Nanobody mutations against the molybdopterin synthase catalytic subunit

The target is the molybdopterin synthase catalytic subunit from Balneolales.

Target sequence: MQELVQDNIWIVIGEQIPSVEDAAGFAGRSDCGAVNIFTGMTRNHEKGRQVQTLYYDCYEEMALNVLSSLAAETCNRHNAGMIVVFHRTGEVPVGECSLVVAVSSPHRKQALDATAELIDRLKEEVPVWKKETFADEVKWKEEQ

Starting nanobody, numbered sequentially along the chain: EVQLVESGGGLVQAGGSLRLSCVASGITIRGRTMAWYRQPPGNERDWVATIGISRTSYADSVKGRFTVSRDNAKNTLYLQMNSLEPEDTATYYCWDSYYNIWGQGTLVTVSS

Backbone model:
Amino acid sequence: MQELVQDNIWIVIGEQIPSVEDAAGFAGRSDCGAVNIFTGMTRNHEKGRQVQTLYYDCYEEMALNVLSSLAAETCNRHNAGMIVVFHRTGEVPVGECSLVVAVSSPHRKQALDATAELIDRLKEEVPVWKKETFADEVKWKEEQ
Amino acid sequence: EVQLVESGGGLVQAGGSLRLSCVASGITIRGRTMAWYRQPPGNERDWVATIGISRTSYADSVKGRFTVSRDNAKNTLYLQMNSLEPEDTATYYCWDSYYNIWGQGTLVTVSS
């Protein structure tokens, strides 16, 4: 597990992450009229197959370093107040949360734009890999 | 006016314990995200511990030795520091995330 709390940025990468409520609590600020919260969840299907679980793997130190740079850059570009990113690693069952992002800003436009940019760049630049395990794969193995 | 006032710092021998206090006025600390930071002499400020709504978090260097807590009745945030090491020598600051305010700091010196 890797965790960074510095100034206005809170990042956690690991098997257990803080709650959405923790993210909202950190992101709120008296000079910020907007807090935008995004959660990434494990869906119950993908390409017509039932998903059993997702598995997330990464080089946590490298992922933390890349993500902290992205958060700082995004904050400066959009004049954001607080930025929170929690990314789960390991097994994330259906209906569980793998990603929490919270961004505060003076007004809604900055929070919305910063959140969108940060998530897009996170998916492109942060070395986190996703493996899907399907229900039909589990059933086949059990029958062997 | 919102103020945070730290106290409880001092000189302690390695292996000893101290409990720092941060008394808040002008705000209630119940349900707030607050943190302890420290600044070693001649160095940058480092994060120590955060108390959130449902979780406490700690820097790796202090895990298992330090405990953050709050007493809502006294409107006071605490940092219990056990098994102190010379590397823990620093000025310790209390911080409130919502108002982005800091206390004045309290000095902790750990001697070998």
């Amino acid at each position: 597990m890797q965790e960074l709390v510095q100034d206005n940025i809170w990042i956690v990468i690991g098997e257990q992450i803080p709650s959405v409520e923790d993210a909202a609590g950190f992101a709120g600020r008296s000079d910020c009229g907007a807090v935008n919260i995004f959660t990434g969840m494990t869906r119950n299907h993908e390409k017509g197959r039932q998903v059993q679980t997702l598995y997330y793997d990464c080089y946590e130190e490298m992922a933390l370093n890349v993500l902290s740079s992205l958060a700082a850059e995004t904050c400066n570009r959009h004049n954001a107040g607080m930025i929170v990113v929690f990314h789960r690693t390991g097994e994330v069952p259906v209906g569980e949360c793998s990603l929490v992002v919270a961004v505060s800003s003076p007004h809604r436009k900055q929070a919305l734009d910063a959140t969108a940019e940060l998530i897009d760049r996170l998916k492109e630049e942060v070395p986190v890999w996703k493996k899907e395990t399907f229900a039909d794969e589990v059933k086949w193995k059990e029958e062997q | 006016e919102v103020q945070l006032v730290e106290s409880g710092g001092g000189l302690v021998q390695a292996g000893g314990s101290l409990r720092l206090s941060c008394v808040a006025s002008g705000i209630t600390i119940r349900g707030r995200t607050m943190a302890w930071y420290r600044q070693p002499p001649g160095n940058e400020r480092d994060w120590v511990a955060t108390i959130g709504i449902s979780r406490t978090s700690y820097a790796d260097s202090v895990k298992g030795r330090f405990t953050v807590s709050r007493d809502n009745a006294k409107n006071t945030l605490y940092l219990q520091m056990n098994s102190l090491e010379p590397e823990d020598t620093a000025t310790y600051y209390c911080w409130d995330s919502y108002y982005n305010i800091w206390g004045q700091g309290t000095l902790v010196t750990v001697s070998s």

All structures and binding outcomes here are computational predictions, and none has been measured.

Trial 1. Together, T50→M, I53→Q and Y58→D in CDR2 are predicted to be very helpful. T50 only grazes the target's V5, whereas M50 packs against V5, W10 and F26, a hydrophobic patch that suits a long, flexible, nonpolar side chain. Q53 keeps the backbone hydrogen bond to target D22 but gives up isoleucine's packing on E21. Position 58 makes no steady contact either way. Methionine looks like the main contributor, though this trial cannot separate the three. All are carried into the working design.

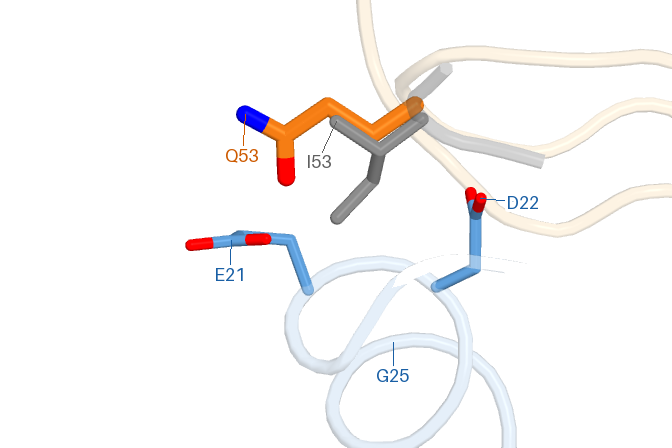
I53→Q near target E21, D22 and G25, with the old side chain in gray, the new one in orange and target residues in blue. The close-ups each come from a single predicted structure, whose polar contacts are dashed; the text follows the consensus of the predictions, so the two can differ.

Trial 2. R55→I, also in CDR2, is predicted to be helpful. In the working design the arginine packs on target P18, while isoleucine packs on W10 and D22. A compact, branched hydrocarbon probably sits better against the tryptophan ring than a long, charged side chain does. I55 is kept.

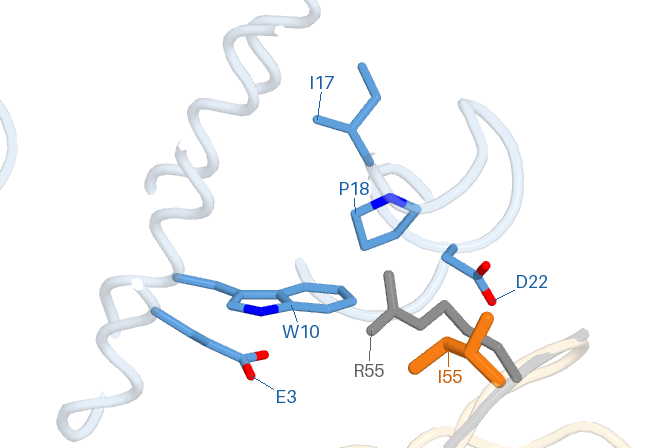
R55→I with target E3, W10, I17, P18 and D22.

Trial 3. The prediction for S97→D in CDR3 is that it is very harmful. Serine hydrogen bonds to the backbone of target F26, and with aspartate the nanobody has no reliable placement. Aspartate normally cannot donate a hydrogen bond, and its charge may be costly so near the target's backbone. S97 stays.

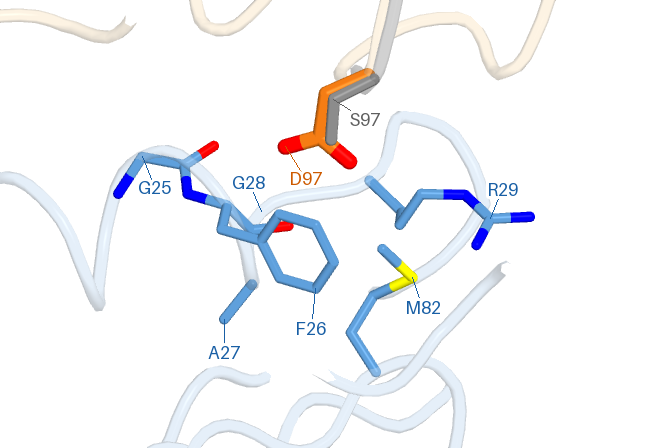
S97→D laid onto the earlier pose, beside target G25 through R29 and M82.

Trial 4. S97→W is also predicted to do substantial harm. The small hydroxyl that reaches the target's F26 backbone becomes a large indole ring, and no convincing complex emerges. With a neutral replacement faring as poorly as a charged one, lack of room is a plausible shared cause.

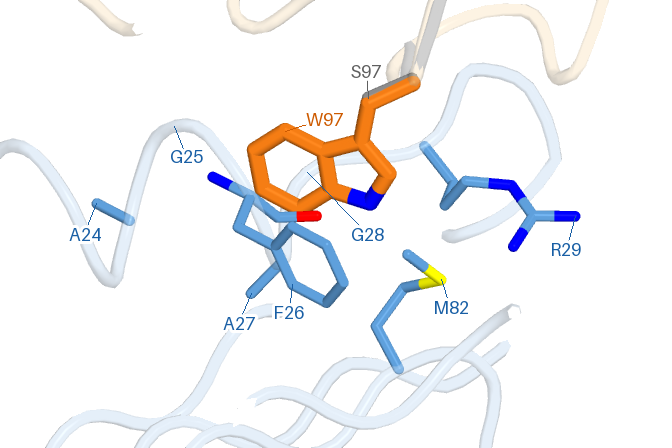
S97→W laid onto the earlier pose, beside target A24 through R29 and M82.

Trial 5. Reverting CDR2 with M50→T is predicted to be highly harmful. Without methionine's packing on target V5, W10 and F26, the binding mode becomes uncertain. Threonine is presumably too short to span that patch. This isolates one mutation from trial 1 and shows that the working design depends on M50, which is retained.

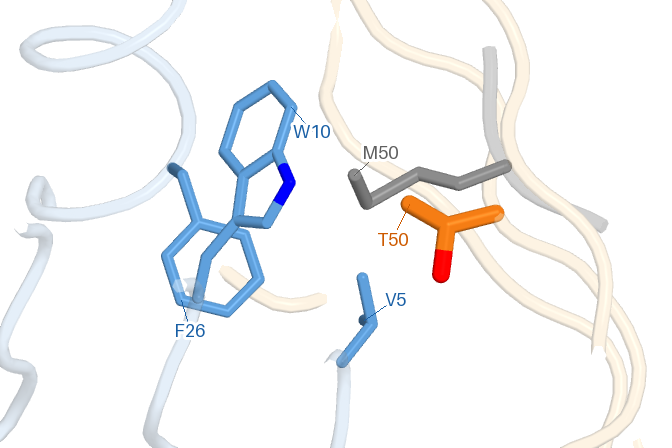
M50→T with target V5, W10 and F26.

Trial 6. The combination of S54→L in CDR2 with W95→Y and Y98→H in CDR3 comes out as very harmful in the prediction. S54 hydrogen bonds to target D22 through both side chain and backbone, and W95 packs on F26 and M82. Y98 lies along the target's G28–S30 loop and forms a backbone-to-backbone hydrogen bond with S30. The variant removes the serine hydroxyl, shrinks both aromatics and cannot be placed with confidence. The blame cannot be divided, and all three mutations are dropped.

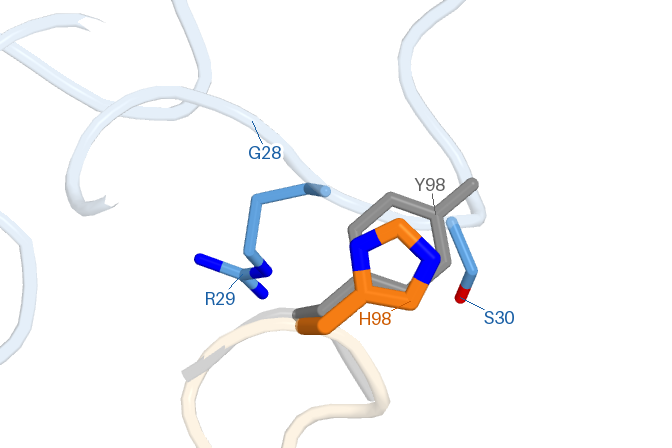
Y98→H laid onto the earlier pose, with target G28, R29 and S30.

Trial 7. On its own, S54→R is predicted to be strongly harmful. Arginine might seem a natural partner for target D22, yet exchanging serine's two hydrogen bonds for it leaves no dependable pose. The site probably needs a short donor at close range, which an opposite charge on a long side chain cannot replace.

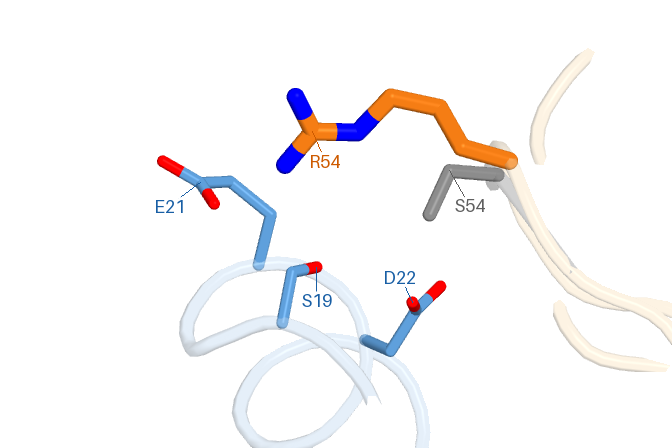
S54→R laid onto the earlier pose, near target S19, E21 and D22.

Trial 8. Considerable harm is predicted for S97→Q in CDR3. Glutamine could in principle donate a hydrogen bond to the target's F26 backbone in serine's place, but the modelled complex is unreliable. Polarity alone is apparently not enough, which again points to size.

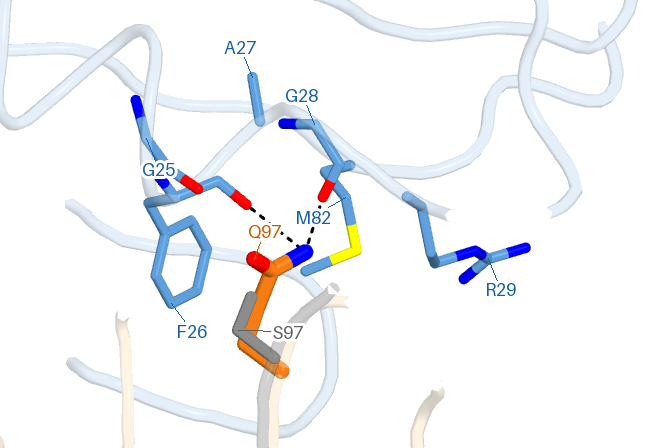
S97→Q with target G25 through R29 and M82.

Trial 9. N100→D in CDR3 is predicted to be very harmful. Asparagine packs on target R29, so an acid here might be expected to gain a salt bridge. Instead the nanobody adopts a different pose, in which D100 hydrogen bonds to target Y59 and packs on W129. The contacts do not explain why so small a change moves the binder. N100 remains.

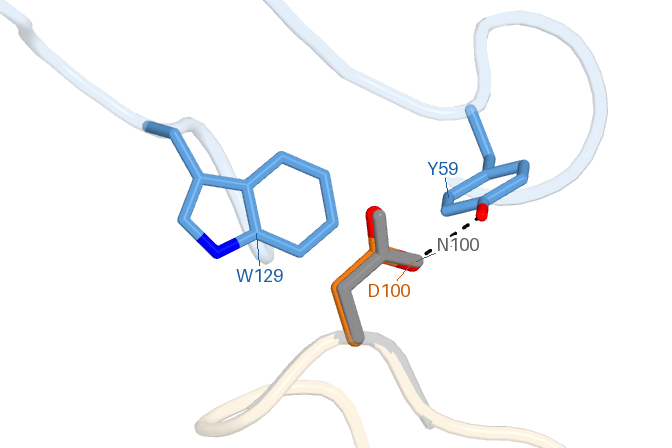
N100→D with target Y59 and W129, the old binder laid onto the new pose.

Trial 10. Making S54→N in CDR2 along with S97→V and N100→Q in CDR3 is predicted to be severely harmful. The original residues touch target D22, the F26 backbone and R29, respectively, and the variant finds no trustworthy arrangement. Each replacement is only modestly larger, and valine also lacks a hydroxyl. That fits the idea of a close fit at these sites, without singling out any one of them. The working design is unchanged.

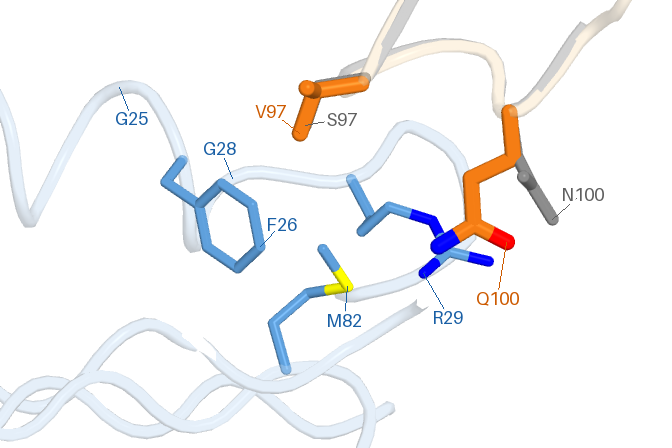
S97→V and N100→Q laid onto the earlier pose, with target G25, F26, G28, R29 and M82.

Trial 11. Three adjacent CDR2 mutations, Q53→P, S54→R and I55→R, are together predicted to be very harmful. Beforehand, Q53 and S54 hydrogen bond to target D22 and I55 packs on W10 and D22. Afterwards the pose is uncertain. Proline has no backbone NH to donate and may distort the loop, but S54→R was already damaging alone, so this says little about proline. None is kept.

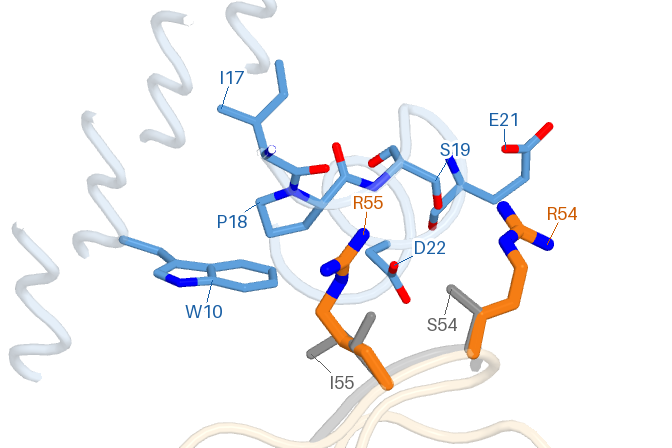
I55→R and S54→R laid onto the earlier pose, near target W10, P18, S19, E21 and D22.

Trial 12. G52→A in CDR2 is predicted to be helpful. Glycine makes only marginal contact with target D22, while alanine packs on both W10 and D22, and the binder's I55 gains packing on P18. The added methyl group likely fills a small gap and may also steady the loop. A52 joins the working design.

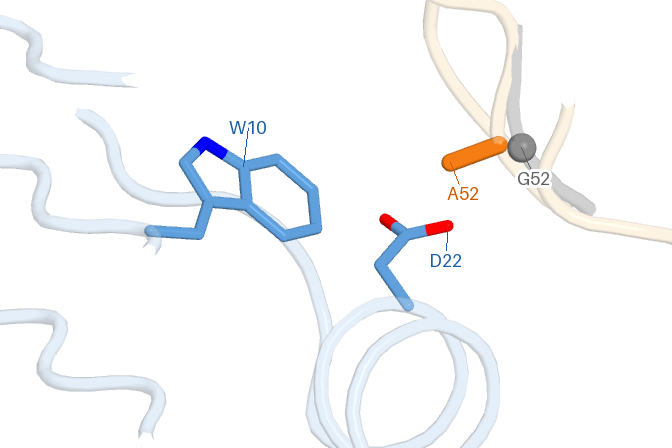
G52→A with target W10 and D22.

Trial 13. In CDR1, T33→K is predicted to be markedly harmful. Threonine hydrogen bonds to the backbone of target G25 and F26 and also packs on F26. With lysine, no credible pose is found. A long, charged side chain is probably a poor fit where a hydroxyl and a methyl group work at such short range. T33 stays.

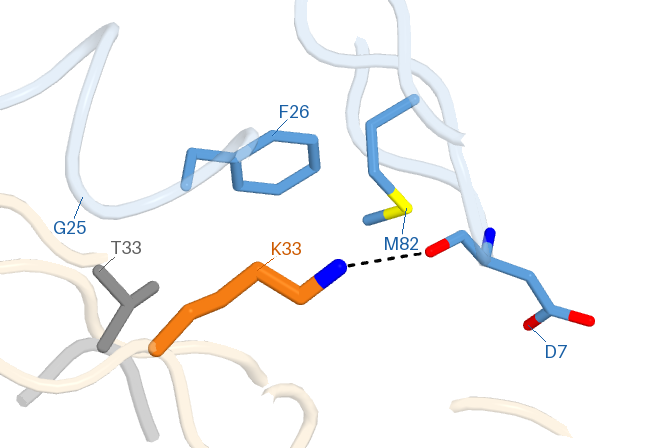
T33→K with target D7, G25, F26 and M82.

Trial 14. The prediction rates Y98→R in CDR3 as very harmful. Tyrosine packs along target G28, R29 and S30, with its backbone bonded to that of S30. Arginine could in principle keep the backbone bond, yet the placement becomes unreliable. Losing the broad ring, or bringing a positive charge near R29, could be responsible. Y98 is retained.

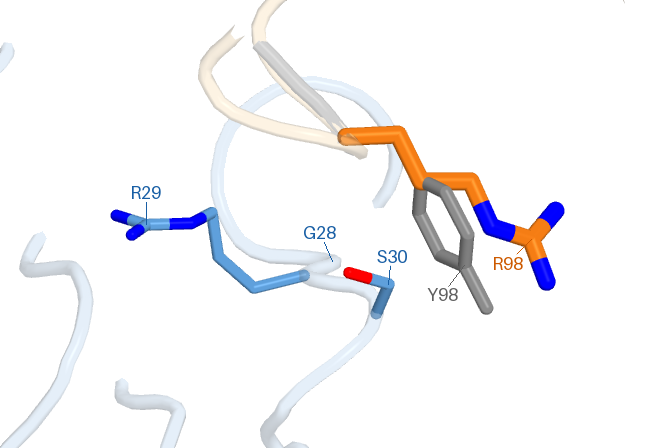
Y98→R laid onto the earlier pose, with target G28, R29 and S30.

Trial 15. T33→V in CDR1, combined with the CDR2 reversions M50→T and I55→R, is predicted to be strongly harmful. V33 packs on target G25 and F26 but cannot make threonine's hydrogen bonds. T50 just brushes V5, losing W10 and F26. R55 still packs on P18 and forms a salt bridge with E3, but loses W10. The salt bridge evidently does not offset these losses, and valine's own share is unknown. All three are discarded.

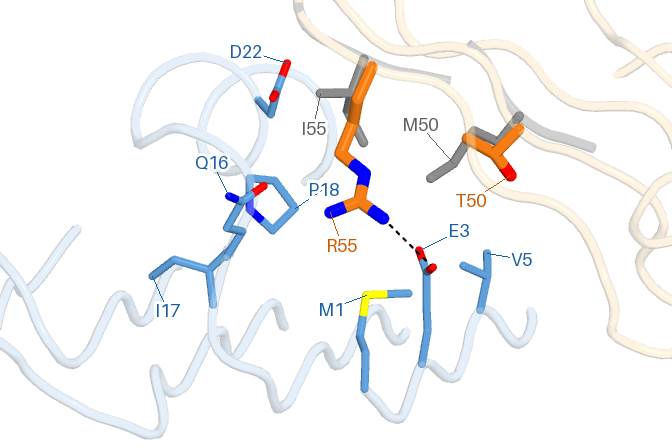
I55→R and M50→T with target residues including E3, V5, P18 and D22.

The best design overall is the working design from trial 12, carrying T50→M, G52→A, I53→Q, R55→I and Y58→D. It is predicted to bind far better than the starting nanobody, with a confidently modelled interface.

Final sequence: EVQLVESGGGLVQAGGSLRLSCVASGITIRGRTMAWYRQPPGNERDWVAMIAQSITSDADSVKGRFTVSRDNAKNTLYLQMNSLEPEDTATYYCWDSYYNIWGQGTLVTVSS

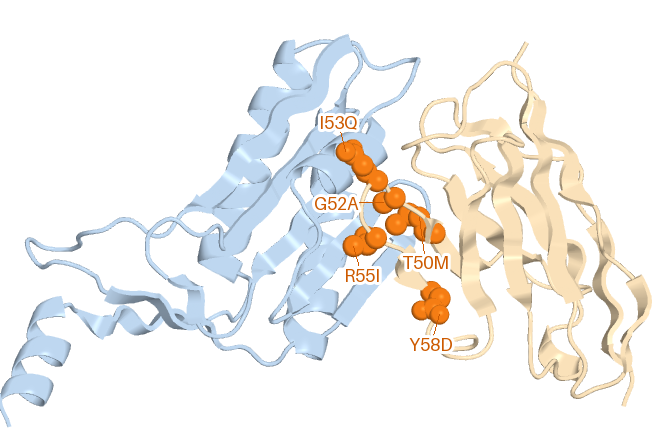
The final complex, with the target in pale blue, the binder in pale orange and side chains that differ from the start as orange spheres.

The predictions favor nonpolar coverage of the target's V5, W10, P18 and F26. On the binder, that means a long methionine at 50, a small alanine at 52 and a branched isoleucine at 55, alongside W47 on target E3 and V5 and W95 on F26 and M82. They also favor short hydroxyl side chains at close polar contacts: T33 against the target's G25 and F26 backbone, and S54 against D22, which also bonds to the backbone of binder Q53. Serine at 97 is preferred over every larger residue tried, although it is not among the final model's contacts. The target's G28–S30 loop is best served by keeping Y98 and N100. The binder's Y99 on S30 and S57 on E3 also take part but were never varied.

The predictions argue against shortening M50, enlarging S54 or S97, and adding charge at 33, 54, 97, 98 or 100, even where an opposite charge on the target lies nearby.